Researcher: The target is a CdiI immunity protein domain-containing protein from Streptomycetaceae.

Target sequence: MWPNAVANALSCFERAFNQPGRYLDASEFEAPGVGDARDDLEWAMRHLPPGAQQDLGRLITRIDEEFERRTLPDPNNIELAVFGWWWTRMRER

Starting minibinder: SPAEELFQPLKRAFIFLLKKLKEESGAEWIDEYIRQAEAAKSYEEIVAIYNKIRPMVQELAKRSSRLKKIAELLERLMGLIYEAMNQ

Modelled complex:
Amino acid sequence: MWPNAVANALSCFERAFNQPGRYLDASEFEAPGVGDARDDLEWAMRHLPPGAQQDLGRLITRIDEEFERRTLPDPNNIELAVFGWWWTRMRER
Amino acid sequence: SPAEELFQPLKRAFIFLLKKLKEESGAEWIDEYIRQAEAAKSYEEIVAIYNKIRPMVQELAKRSSRLKKIAELLERLMGLIYEAMNQ
């Protein structure tokens, strides 16, 4: 079951990043959206064996770099950092 | 300790979510619990506050998808608080 969740999360980011524009479209933040997908990847990292963690970790690093480039910090959501840094992002001003 | 260091961030997140719940629902009864949460000095006090209001939060969650999301975040936060209490 978790392998499907990982595949679905990766597909969510692939679709989101393939859209044109400097920043992610607002629809990508609607549930289930990129925040929920990133939650699933974080869960998978905590539950995978070390070898699989290394492979998935490299993909997540690339996803996180692109996500940061395509989003802005949202000062209204600073307190949501307890759920993960990605919950403090927004698509554009 | 890690649990002590997390208390203030987790308390601030709880207060933040209660304020969002109030803003989205208009329910004035939430204000008293925001005041109680601001005064809380322990995880046990935060848990007690949430346990008391949880049925009312679940009723608000039926009203809209935005209220449902806030309620889901509150449940996630309680999970983090229980984890911190077990540290």

Modeller: All structures and binding outcomes here are computer predictions, judged by a model's score for the interface rather than measured.

Researcher: What comes of changing the binder's leucine 73 to methionine and arginine 76 to tyrosine?

Modeller: The calculation strongly disfavors this design. In the parent sequence, both helix 4 residues rest against target Phe83, and Arg76 forms a salt bridge with target Asp39. The variant has no reliable placement on the target. Losing the charge may matter, but the two effects cannot be separated here.

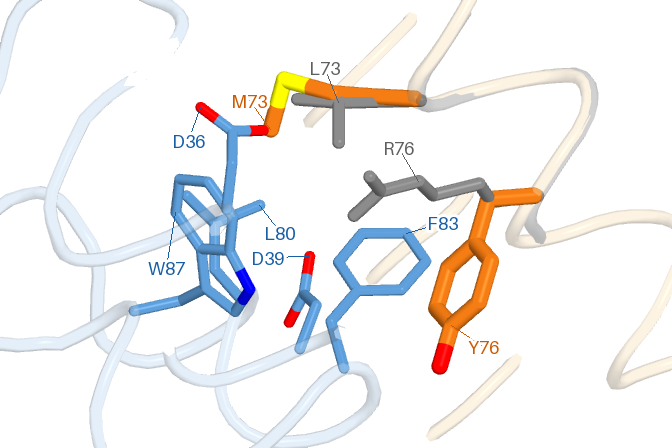
Leucine 73 to methionine and arginine 76 to tyrosine, overlaid on the parent's pose, with old side chains gray, new ones orange, and target Asp36, Asp39, Leu80, Phe83 and Trp87 blue. Only one of the repeated predictions is pictured each time, with dashes for its possible hydrogen bonds; the description keeps to bonds found in a majority of the models.

Researcher: And leucine 10 to phenylalanine, in binder helix 1?

Modeller: Predicted binding is about the same, so the parent sequence stays. Either side chain meets target Val82, while binder Leu80 loses its contact there. The larger ring seems to add nothing overall.

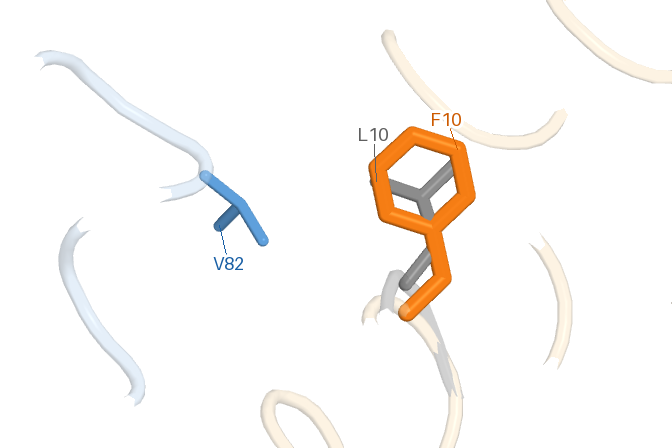
Leucine 10 to phenylalanine, beside target Val82.

Researcher: What about arginine 76 to asparagine?

Modeller: That is predicted to weaken binding greatly, and no dependable complex emerges. Asparagine is polar but short and neutral, so it probably cannot replace arginine's pairing with target Asp39 or its packing against Phe83.

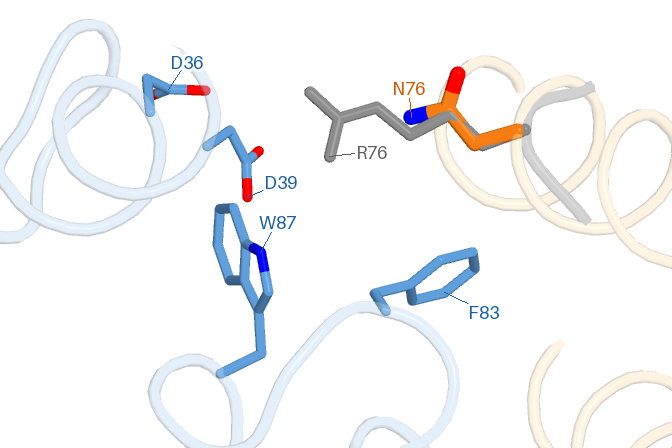
Arginine 76 to asparagine, overlaid on the parent's pose near target Asp36, Asp39, Phe83 and Trp87.

Researcher: And arginine 76 to alanine?

Modeller: It is far inferior by the score, with the binder's position left uncertain. A methyl group offers no charge for target Asp39 and little reach toward Phe83, which likely explains the loss.

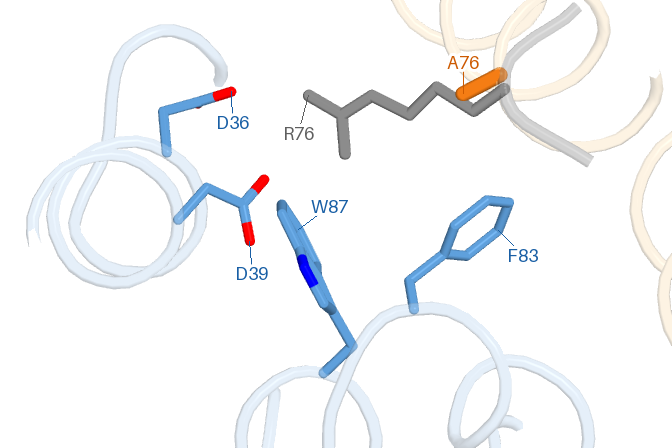
Arginine 76 to alanine, with target Asp36, Asp39, Phe83 and Trp87.

Researcher: How do phenylalanine 16 to leucine and lysine 68 to arginine fare together?

Modeller: The calculation favors this design, which becomes the parent sequence. Binder Leu16 keeps the ring's contacts with target Glu79 and Leu80 but gives up Asn76, while binder Arg68 only grazes target Ala31. Along helix 1, Leu17 now reaches target Leu80, Lys20 hydrogen bonds to target Asn77, Ala13 shifts from target Val82 to Glu79, and Arg12 loses its salt bridge to that glutamate. The helix may sit better, though this design alone credits neither mutation.

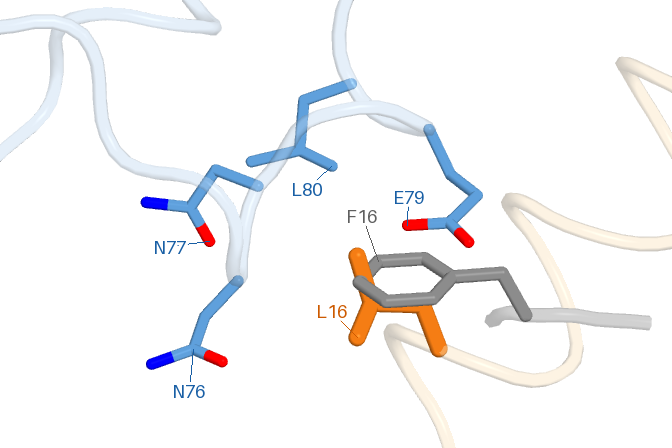
Phenylalanine 16 to leucine, among target Asn76, Asn77, Glu79 and Leu80.

Researcher: On that parent sequence, what does arginine 76 to tyrosine do alone?

Modeller: It is heavily disfavored by the calculation, with no trustworthy bound arrangement. Tyrosine could in principle pack against target Phe83, so the missing charge opposite Asp39 is the likelier problem.

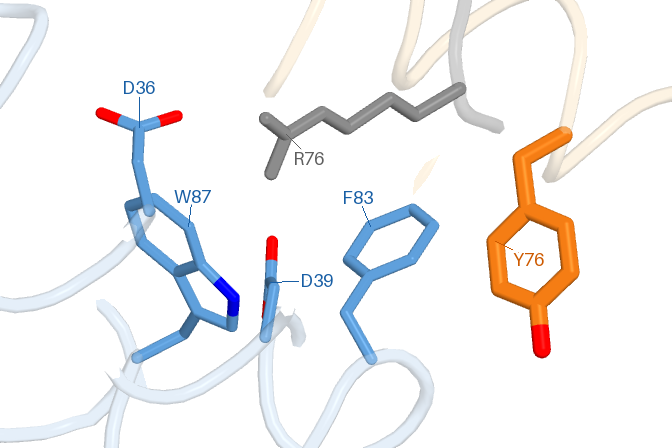
Arginine 76 to tyrosine, near target Asp36, Asp39, Phe83 and Trp87.

Researcher: What about arginine 12 to asparagine with glycine 79 to alanine?

Modeller: The score is essentially level, and neither is kept. Binder Asn12 lies against target Glu79, which Arg12 only brushes in the parent sequence. Binder position 79 has no lasting target contact either way.

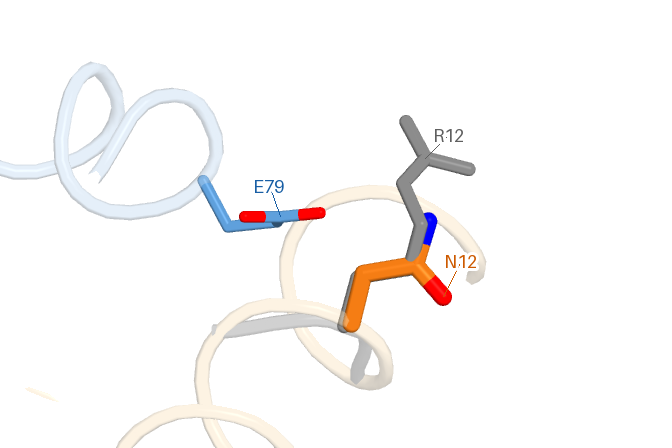
Arginine 12 to asparagine, beside target Glu79.

Researcher: And the binder's leucine 16 to serine with leucine 80 to isoleucine?

Modeller: The calculation has no real preference, so the parent sequence stands. Ser16 keeps target Glu79 but loses target Leu80, and Ile80 keeps target Phe83 but loses Val82. Meanwhile binder Arg12 regains its salt bridge, Ala13 returns from target Glu79 to Val82, and Lys20 hydrogen bonds to the backbone of target Asn76. These polar gains may offset the lost packing.

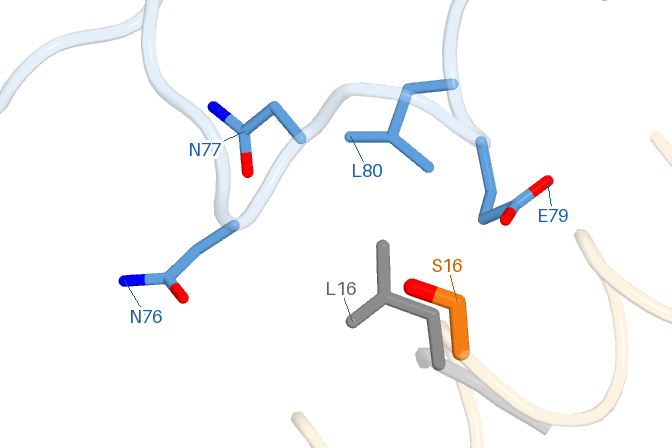
Leucine 16 to serine, with target Asn76, Asn77, Glu79 and Leu80.

Researcher: What happens with leucine 73 to isoleucine?

Modeller: Binding is predicted to weaken sharply. Binder Leu73 nestles against target Phe83 and Trp87, whereas the variant cannot be placed with confidence. Isoleucine is similarly hydrophobic but branches next to the backbone, which may suit the helix or these rings poorly.

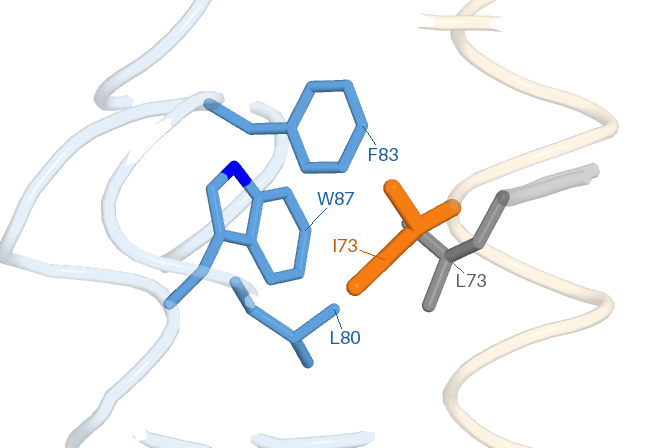
Leucine 73 to isoleucine, near target Leu80, Phe83 and Trp87.

Researcher: And proline 2 to alanine?

Modeller: The score hardly moves, and the mutation is dropped. Neither residue, at the start of binder helix 1, steadily touches the target.

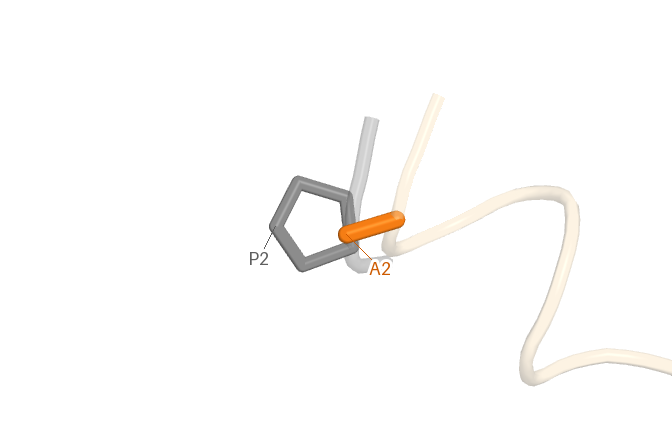
Proline 2 to alanine, with no target residue near enough to draw.

Researcher: How about the binder's arginine 66 to leucine and leucine 80 to methionine?

Modeller: This design is inferior by the score. Leu66 forfeits the arginine's salt bridge to target Glu92, while Met80 retains leucine's contacts with target Val82 and Phe83. The lost charge pair is a plausible cause, but methionine could also contribute.

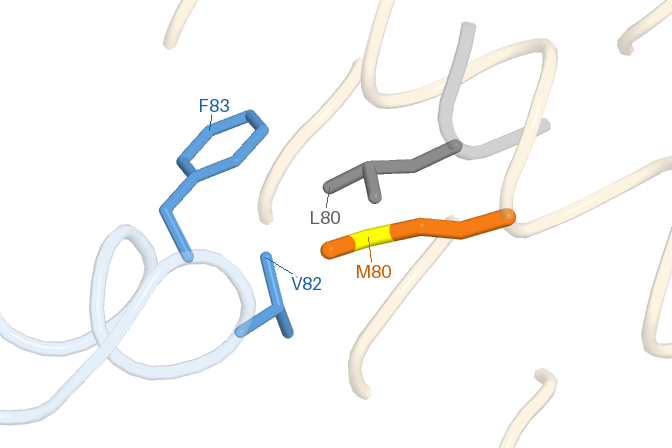
Binder leucine 80 to methionine, beside target Val82 and Phe83.

Researcher: What does reverting leucine 16 to phenylalanine do?

Modeller: The calculation disfavors it, so Leu16 stays. The ring regains target Asn76, binder Arg12 recovers its salt bridge, and Ala13 moves back from target Glu79 to Val82. Binder Leu17 loses target Leu80, and Lys20 loses its hydrogen bond to target Asn77. Since Arg68 remains, this isolates the benefit of leucine over phenylalanine. The ring's bulk may keep its neighbors from settling.

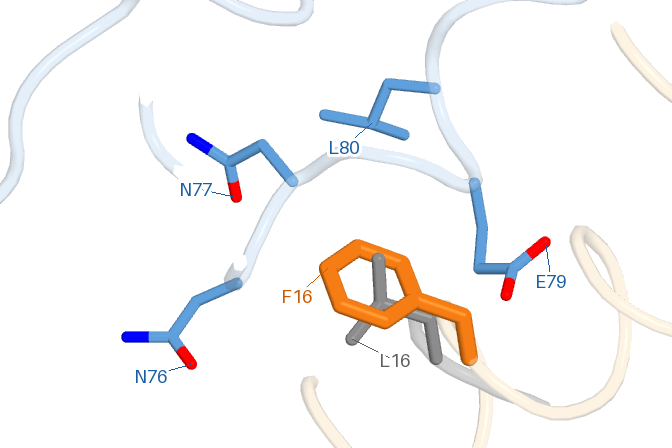
Leucine 16 to phenylalanine, among target Asn76, Asn77, Glu79 and Leu80.

Researcher: And alanine 13 to glycine?

Modeller: By the score, it is far inferior. Binder Ala13 sits against target Glu79, and with glycine no convincing binding mode appears. Removing the methyl group probably costs both close packing and helix stability.

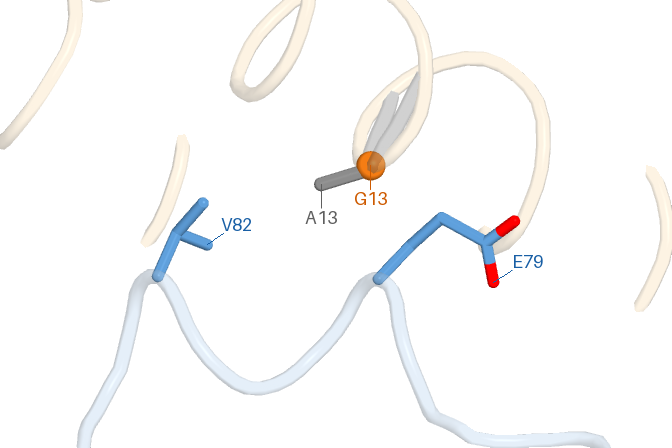
Alanine 13 to glycine, overlaid on the parent's pose beside target Glu79 and Val82.

Researcher: What about arginine 76 to lysine?

Modeller: It is predicted to strengthen binding and joins the parent sequence. Lysine preserves the salt bridge to target Asp39 and the packing on Phe83, supporting the idea that asparagine, alanine and tyrosine lack a needed positive charge. Binder Glu72 also no longer lies close to target Asp36, which might ease repulsion.

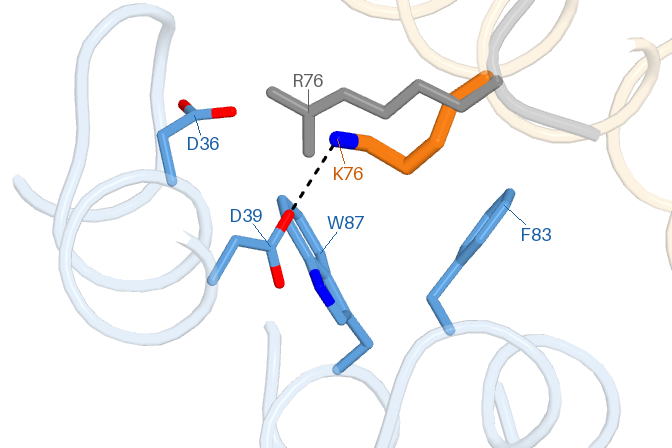
Arginine 76 to lysine, with target Asp36, Asp39, Phe83 and Trp87.

Researcher: How do glutamate 38 to glutamine and isoleucine 46 to valine fare?

Modeller: Predicted binding is much the same, and neither is carried forward. These positions, in binder helices 2 and 3, make no stable target contact before or after. Binder Glu72 again approaches target Asp36 without evident cost, so relief of that repulsion is a doubtful explanation for lysine's advantage.

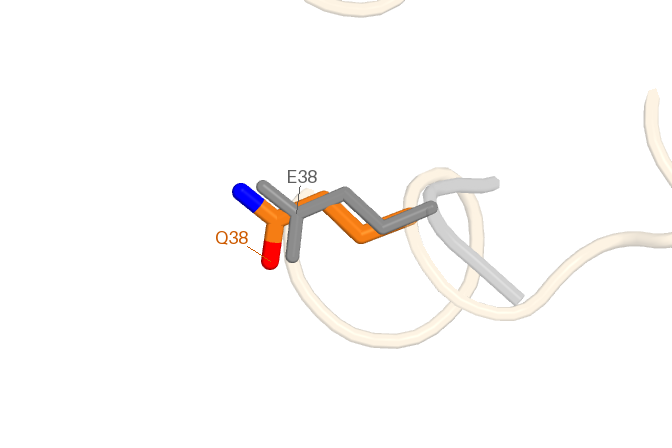
Glutamate 38 to glutamine, with no target residue close enough to show.

Researcher: And leucine 6 to methionine?

Modeller: The calculation neither favors nor disfavors it, so Leu6 stays. That helix 1 leucine has no consistent target contact, and methionine merely skims target Val82, apparently too lightly to matter.

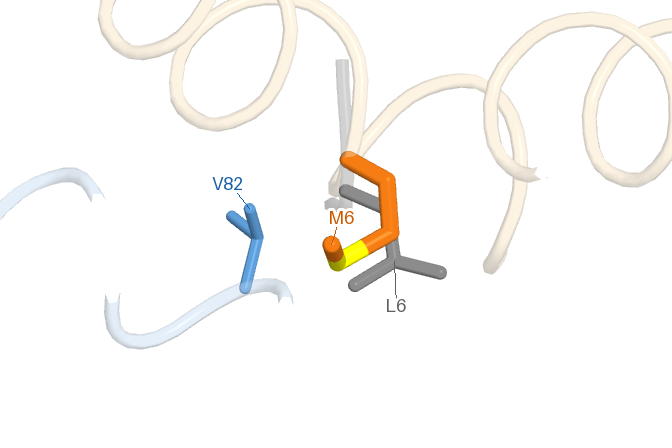
Leucine 6 to methionine, near target Val82.

Researcher: Which design is best overall?

Modeller: The one carrying phenylalanine 16 to leucine, lysine 68 to arginine and arginine 76 to lysine. It is far superior to the start by the score, and its interface is confidently predicted.

Final sequence: SPAEELFQPLKRAFILLLKKLKEESGAEWIDEYIRQAEAAKSYEEIVAIYNKIRPMVQELAKRSSRLRKIAELLEKLMGLIYEAMNQ

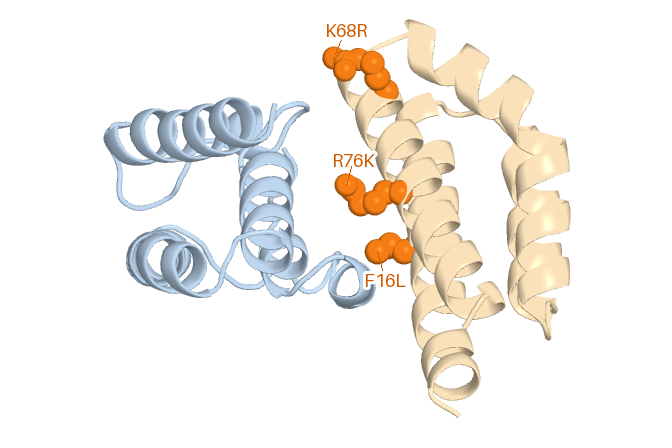
The final complex, with the target pale blue, the binder pale orange and side chains that differ from the start as orange spheres.

Researcher: So what does this target want from a binder?

Modeller: The predictions favor helices 1 and 4 covering the hydrophobic patch of target Leu80, Val82, Phe83 and Trp87, using binder leucines at 10, 16, 17, 73, 77 and 80, with Ala13 against target Glu79. Around that patch, they favor positive side chains facing target acids. The clearest case is binder position 76 opposite Asp39, where lysine is preferred to arginine. Binder Lys69 and Lys20 also pair with target Asp36 and Glu92, respectively, though neither is tested by mutation.

The predictions argue against a neutral residue at binder position 76, isoleucine at 73, glycine at 13, phenylalanine at 16, and leucine at 66 combined with methionine at 80. The mutations tried away from the interface make little predicted difference.